The target is the crossover junction endodeoxyribonuclease RuvC from Acidiphilium cryptum.

Target sequence: MPIRARIIGIDPGLRFTGFGIIEADGNRLRHVADGVIATDGAAAVAERLHTLDAALARLLATYAPDHAAVEETYVNRNATATLKLGYARGVALLAPARAGIAVAEYGAKTVKRAVVGTGAAEKDQVALMVRRLLPGAAITRADAADALAVAICHAHHLATASRVPAA

Starting nanobody, numbered sequentially along the chain: EVQLVESGGGLVQAGGSLRLSCAASGSSISGYDLRWYRQAPGKQRELVASIYSTGRTRYVDSVKGRFTISRDNAENTLYLQMNSLKPEDTAVYYCWDGIGLSGSGNYWGQGTQVTVSS

This is the structural model for those sequences.
């Protein structure tokens, strides 16, 4: 039977978190929603994380995805930025897990390969291919395009995993 | 989802007061983190005040002690009480829940104009 799954992709960030929601029906992808969660840059980290968590909980309740996919965004040399990203990633993993939603994580190269065909793709190439794979989506933010790319990556992995090998 | 419409702006002399309203429709604002922003001519939009779903509030330093953000869940409305207004408070004021859905056109409503004359 064809697998129909609703997937939320999440691109975590403490100031801005991208989200993208798609439906996968076999090999067919359909855009549902996308956007960005913004936090108060002047607020303490705990308040910003509370904002992110509350917003994710609302999105999960509204769209009821079956799967969540979160990008492993890597920040090499800036210890402060790495720590802040780690905080946001923790919330992005916990919120869907707490809702009983299956959570998968993907590295940046894996996401790029799934969408563009190469792990070395530029951000603009990822965004262009996301728009081609999801016709009719009015994607206006790079964070949202990245989140949709994560969701597409997961959809491709689900399609591959759902195939039954010949006996 | 939630649609937010600002009102209550106007022309006021320095030292005066205004109360802005942000009427919500589509769903209850209880449980939302809500914010007021403002944008002066030629400047970037800036956060003014926040009210969290917990009821806690925060303000930028330039408005502390003068502005009060509040929420009335029964009326499904967010407020900004602005006292001791200064000419630098002149701006278009917007309310927003921090979630920007793509394809919804303009996230920001029309806003409400506040003009403070000296």
């Amino acid at each position: 039977m064809p697998i129909r799954a609703r997937i939320i992709g999440i691109d975590p960030g403490l100031r801005f978190t991208g989200f993208g929601i798609i439906e996968a029906d076999g090999n067919r992808l359909r855009h549902v929603a996308d956007g960005v969660i913004a936090t108060d840059g002047a607020a303490a980290v705990a308040e910003r994380l509370h904002t992110l968590d509350a917003a994710l909980a609302r999105l999960l309740a509204t769209y009821a995805p079956d799967h969540a996919a979160v990008e492993e965004t890597y920040v090499n040399r800036n210890a402060t930025a790495t720590l802040k990203l780690g905080y946001a990633r923790g919330v992005a993993l916990l919120a869907p897990a707490r809702a009983g939603i299956a959570v998968a994580e993907y590295g940046a190269k894996t996401v790029k390969r799934a969408v563009v065909g190469t792990g070395a793709a530029e951000k603009d190439q990822v965004a262009l291919m996301v728009r081609r794979l999801l016709p009719g989506a009015a994607i206006t933010r790079a964070d949202a395009a990245d989140a949709l790319a994560v969701a597409i990556c997961h959809a491709h992995h689900l399609a591959t995993a759902s195939r039954v090998p010949a006996a | 989802e939630v649609q937010l419409v600002e009102s209550g702006g106007g022309l006021v002399q320095a030292g005066g007061s205004l109360r802005l309203s942000c009427a919500a429709s589509g769903s209850s604002i209880s449980g939302y983190d809500l914010r007021w922003y403002r944008q002066a001519p030629g400047k970037q939009r800036e956060l003014v005040a926040s009210i969290y779903s917990t009821g806690r509030t925060r303000y930028v330093d330039s408005v502390k002690g003068r502005f009060t953000i509040s929420r009335d869940n029964a009326e499904n409305t967010l407020y900004l009480q602005m006292n001791s207004l200064k000419p630098e408070d002149t701006a278009v004021y917007y309310c927003w829940d921090g979630i920007g859905l793509s394809g919804s056109g303009n996230y920001w409503g029309q806003g409400t104009q506040v003009t403070v004359s000296s």

Every structure and every effect on binding described here comes from computation, and none has been measured.

We begin in the binder's CDR2 with S53->T, which is predicted to leave the stability of the complex about where it was. The serine only grazes H50, on a target helix, so there is little to lose by adding a methyl group. The variant cannot be placed on the target with confidence, though, so we cannot say what the threonine touches. The starting sequence remains our working design.

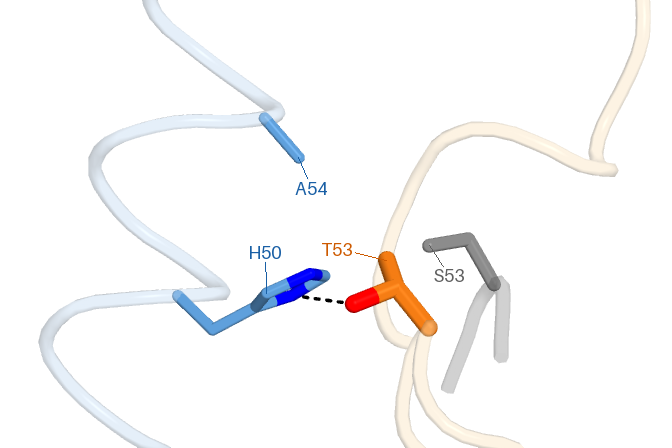
The binder's S53->T swap near target H50 and A54, with the old side chain in gray, the new one in orange and target residues in blue. These views use one predicted model apiece and draw its polar contacts as dashes; the text follows the consensus of the predictions, so the two can differ.

G98->V, in CDR3, is predicted to stabilize the complex. The glycine makes a backbone-to-backbone hydrogen bond with A38 on a target strand. Valine keeps that bond and adds packing against T51 on the target helix, while the binder's neighboring I99 gains contact with target R58. Valine's branched side chain favors an extended backbone, so it may support the strand pairing as well as fill space that glycine leaves empty. V98 goes into the working design.

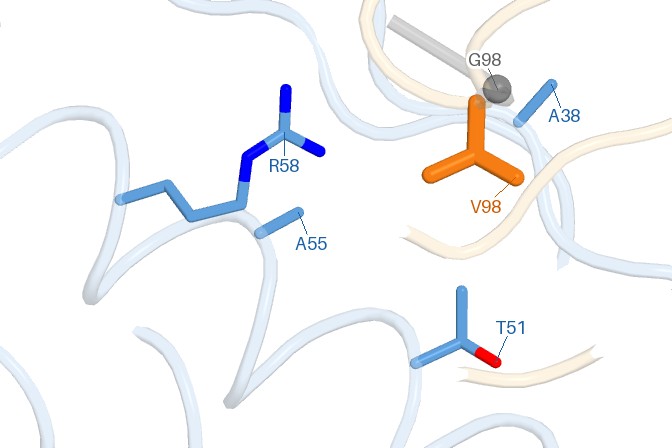
G98->V in the binder, with target A38, T51, A55 and R58.

Two positions along, G100->R is predicted to stabilize the complex further. Here too a glycine pairs its backbone with the target strand, this time at V36. Arginine preserves the hydrogen bond and lays its side chain against that valine. Elsewhere, the binder's R58 picks up a salt bridge with target E47. The new arginine forms no salt bridge itself, so its local benefit probably comes from its long hydrocarbon stem covering a nonpolar residue. We carry R100 forward.

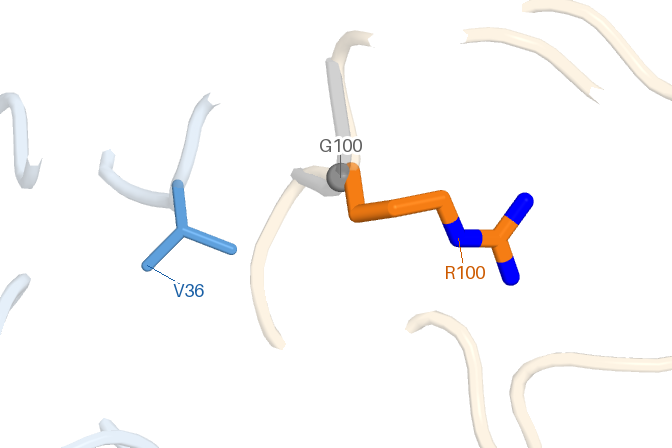
G100->R in the binder, beside target V36.

In CDR1, D33->K is predicted to destabilize the complex severely. In the working design, the aspartate sits in light contact with target T51, A54 and R58. With lysine, no reliable binding arrangement emerges. A plausible reading is that a longer, positive side chain fits poorly so close to the helix and its arginine, although we have no trustworthy structure to confirm it. D33 stays.

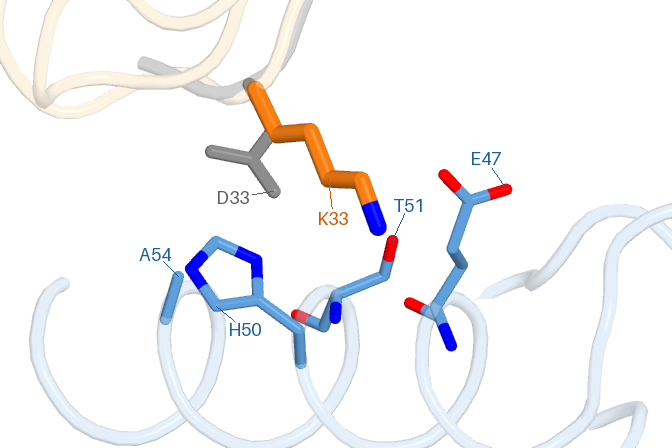
D33->K, with the variant overlaid on the earlier design's pose, near target E47, H50, T51 and A54.

Back in CDR2, the prediction for T54->E is a less stable complex. Threonine and glutamate both just brush target H50, and the variant even gains a hydrogen bond from the binder's Y52 to target E47. These contacts do not explain the loss. An extra negative charge in a loop that faces E47 may be unfavorable, but that is an inference. We keep the threonine.

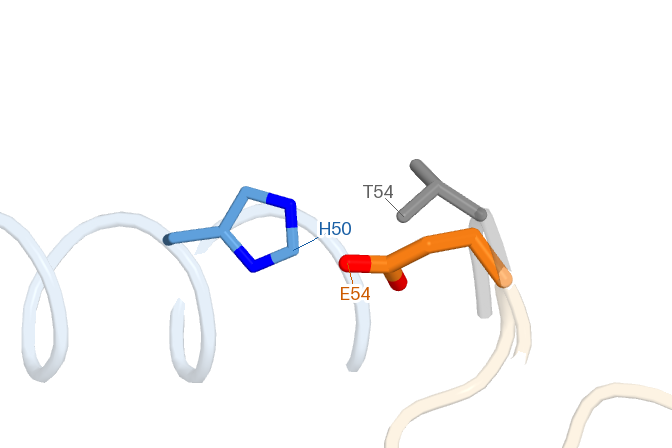
T54->E in the binder, next to target H50.

The combination S53->D/R56->F/S102->N is predicted to destabilize the complex greatly. Before the swaps, the binder's S53 lightly touches target A54, and its R56 forms a salt bridge with target E47. In CDR3, S102 nestles against target D34 and hydrogen bonds to it, with a backbone-to-backbone bond as well. Afterward, the model cannot settle on how the binder sits. CDR2 has lost a positive charge and gained a negative one near a target glutamate, and a closely fitted serine has become bulkier. Any of these could hurt, and we cannot divide the blame. None of the swaps is kept.

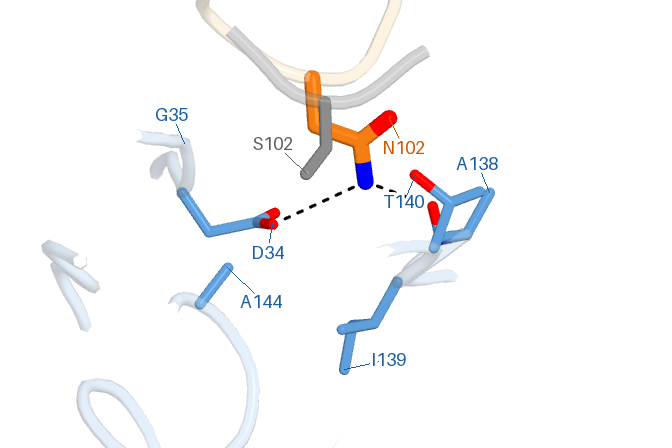
S102->N, one of the variant's three swaps, with target residues including D34, G35, A138 and T140.

Y32->E, in CDR1, is predicted to destabilize the complex. The tyrosine packs against target R58, and glutamate both maintains that contact and forms a salt bridge with it. Why might an added salt bridge fail to help? Target R58 already has an acidic partner in the binder's D97, and a charged group pays a price for giving up its surrounding water. This spot may therefore be better served by nonpolar surface. The working design retains Y32.

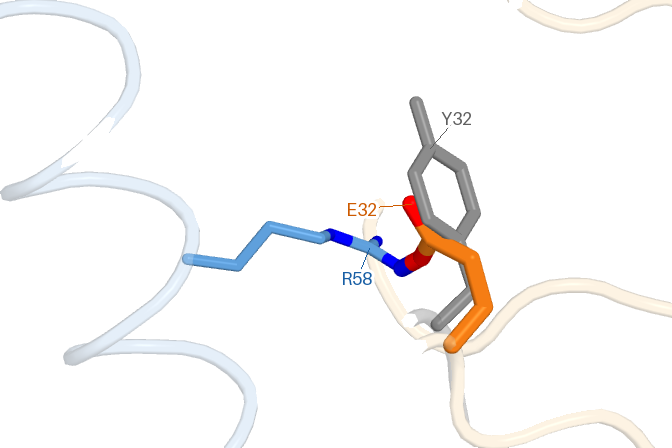
Y32->E in the binder, facing target R58.

With S53->R, we again get a predicted destabilization. Where the binder's serine barely reaches target A54, arginine packs against it, and the binder's Y52 gains a hydrogen bond to target E47. The added contacts offer no explanation for the result. Perhaps confining a long, charged side chain against an alanine costs more than the packing returns. Serine remains in place.

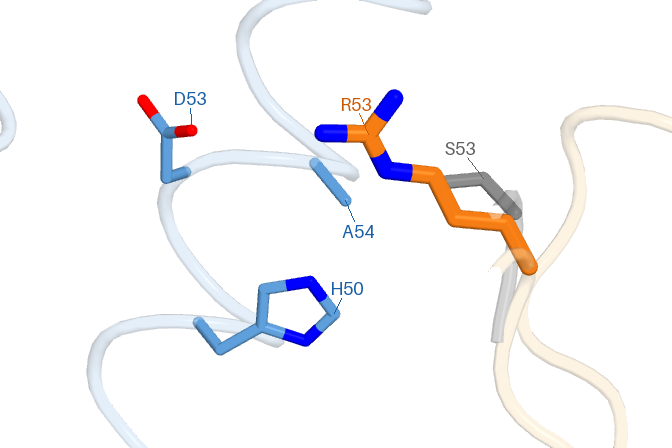
S53->R in the binder, with target H50, D53 and A54.

Now take I99->M in CDR3, a swap predicted to destabilize the complex. The isoleucine lies between the target's sheet and helix, touching F19 on one side and A55, R58 and L59 on the other. Methionine keeps F19, R58 and L59, but exchanges A55 for target I37. Both side chains are hydrophobic, so shape is the likely difference: compact, branched isoleucine seems to fit this groove better than a flexible, unbranched chain. We stay with I99.

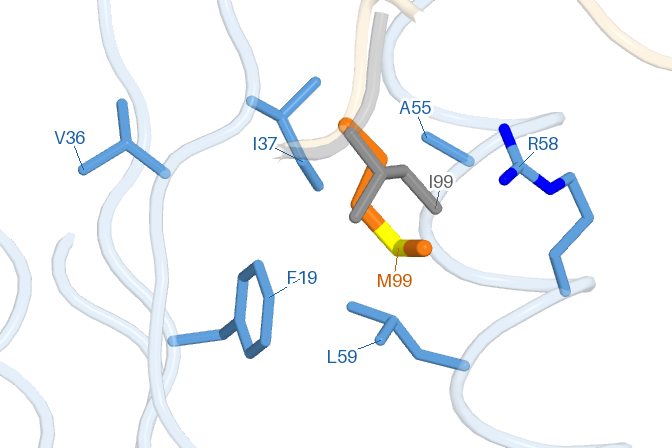
I99->M in the binder, among target F19, V36, I37, A55, R58 and L59.

S27->W/Y32->V/T57->I is predicted to stabilize the complex by a large margin. In CDR1, S27 has no lasting contact with the target, whereas tryptophan reaches R58 and T62 farther along the target helix. At position 32, valine retains the tyrosine's packing on target R58 and adds target A54. Position 57, in CDR2, makes no steady contact as either threonine or isoleucine.

The rest of the interface shifts too. The backbone of the binder's S28 now hydrogen bonds to target R58, and the binder's Y52 packs against and hydrogen bonds to D40 in a target loop. In exchange, the binder's R58 loses its salt bridge with target E47, V98 leaves target T51, and I99 leaves target R58. Broader nonpolar coverage of the helix by CDR1 is a reasonable explanation for the gain, but no variant isolates any of these swaps, so the credit belongs to the set. All three enter the working design.

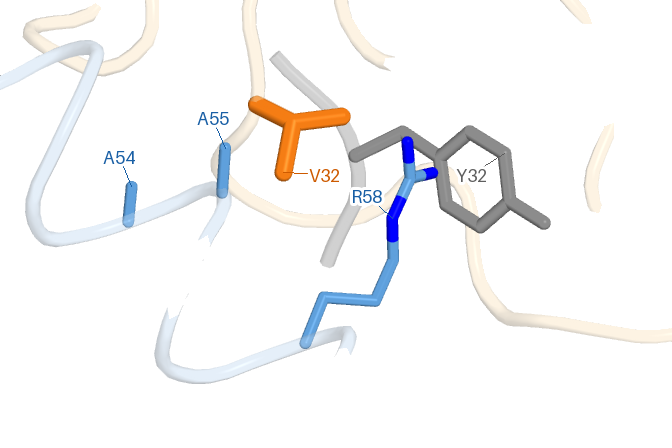
Y32->V, one of the variant's three swaps, with target A54, A55 and R58.

For T54->S, the complex is predicted to be about as stable as before. In the current working design, the binder's T54 hydrogen bonds to target E47 and rests on target H50, and serine does both. The binder's S53 gains a hydrogen bond to the backbone of H50, while its R56 loses packing against E47. Taken with the glutamate variant, this suggests that a small side chain with a hydroxyl suits the position and that the methyl group is dispensable. With no clear gain, T54 stays.

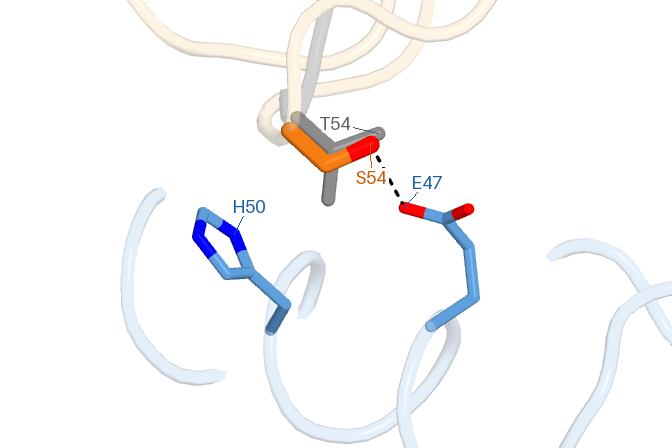
T54->S in the binder, with target E47 and H50.

G103->F, in CDR3, is predicted to destabilize the complex. Glycine has only a glancing contact with A138 in a target loop, and phenylalanine does no more. The contacts leave the loss unexplained. The ring may simply remain exposed to water, or the binder's loop may need glycine's flexibility here. We keep G103.

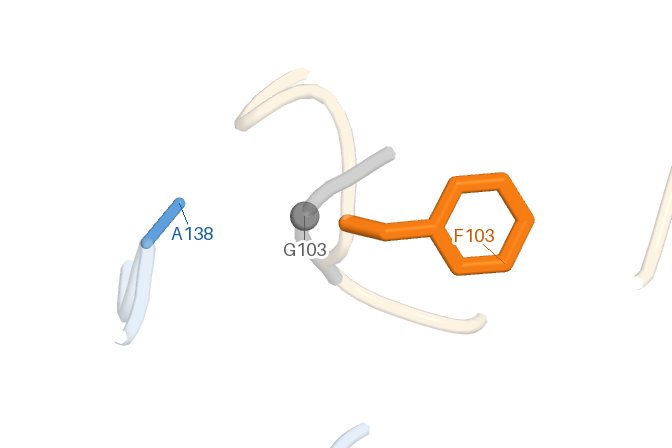
G103->F in the binder, near target A138.

A large destabilization is predicted for V98->P/R100->G/L101->P. In the working design, the binder's V98 and R100 pair their backbones with target A38 and V36, R100 also covers V36, and L101 packs on target F19. The variant has no dependable pose. Proline lacks a backbone NH and restricts the chain's shape, so prolines in this stretch probably disrupt the strand pairing. The return to glycine also removes the side chain that covers V36. These effects cannot be separated, and the working design is unchanged.

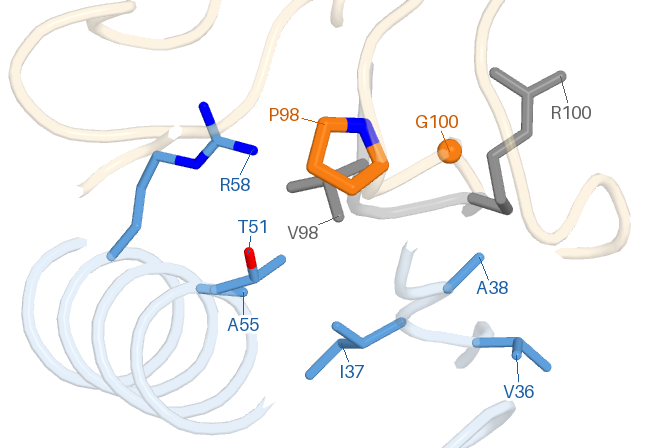
V98->P and R100->G, two of the variant's three swaps, with target V36, I37, A38, T51, A55 and R58.

D97->T, also in CDR3, is predicted to destabilize the complex sharply. The aspartate forms a salt bridge with target R58, which a neutral threonine cannot supply, and the variant's position on the target becomes uncertain. Target R58 is also contacted by the binder's W27, S28 and V32, so D97 may balance the charge of an arginine that the binder partly shields from water. D97 is retained.

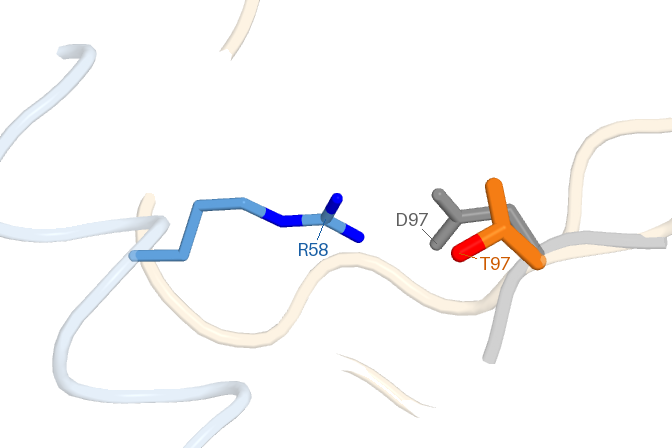
D97->T, with the variant overlaid on the earlier design's pose, beside target R58.

In CDR2, R56->P is predicted to leave the complex much less stable. The arginine packs along target E47 and forms a salt bridge with it, while proline makes no sustained target contact. The changes spread: the binder's W27 loses target T62, V32 loses target A54, and S53 loses its hydrogen bond to the backbone of target T51. V98 and I99 regain their packing on target T51 and R58, evidently without making up the difference. The earlier variant containing R56->F also lacks this salt bridge, which fits a need for the positive charge, though proline may additionally distort the loop. We keep R56.

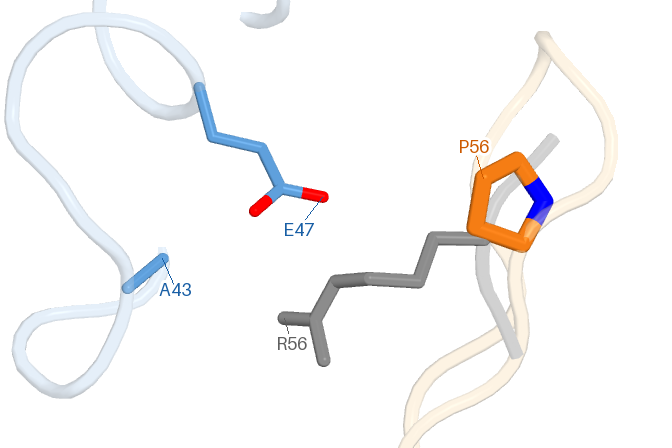
R56->P in the binder, with target A43 and E47.

The best design overall is the working design carrying S27->W/Y32->V/T57->I/G98->V/G100->R. It is predicted to form a far more stable complex than the starting nanobody, and its interface is modelled with confidence.

Final sequence: EVQLVESGGGLVQAGGSLRLSCAASGWSISGVDLRWYRQAPGKQRELVASIYSTGRIRYVDSVKGRFTISRDNAENTLYLQMNSLKPEDTAVYYCWDVIRLSGSGNYWGQGTQVTVSS

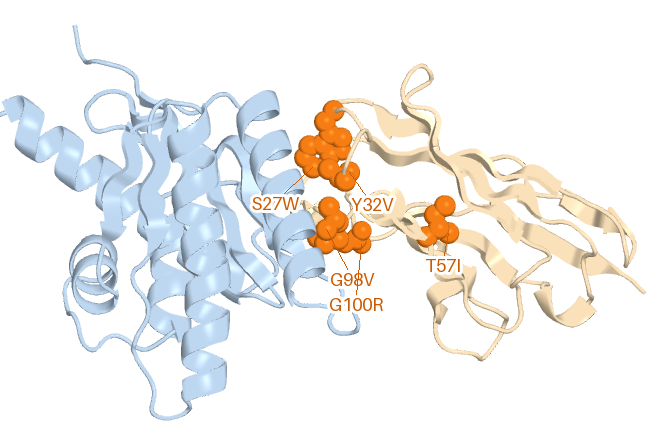
The whole final complex, with the target in pale blue, the binder in pale orange and the side chains that differ from the start as orange spheres.

So what does this target want from a binder? Along its strand, the predictions favor an extended CDR3 whose positions 98, 100 and 102 pair backbones with target A38, V36 and D34. Valine at 98 and arginine at 100 are preferred to glycine. Branched I99 fills the groove formed by target F19, A55 and L59, with L101 also on F19 and the small, polar S102 against D34.

Along the target helix, the predictions favor charge partners in specific places: the binder's D97 for target R58, and its R56 for target E47. Nearby, they favor keeping D33 against target T51, a serine at 53, and threonine or serine at 54, by target E47 and H50. Nonpolar W27 and V32 cover the helix around A54, R58 and T62, though their support comes only as a set with I57. The binder's Y52 and R58 engage target D40 in the final model, but neither is tested by a swap.

The predictions argue against lysine at 33, glutamate at 32 or 54, arginine at 53, methionine at 99 and phenylalanine at 103. They also disfavor removing the charge at 56 or 97 and, on the evidence of a combined variant, putting prolines in the strand-pairing stretch. An extra contact, even a salt bridge, is not enough by itself: the predictions favor added packing that leaves the backbone pairing and these key charge partners intact.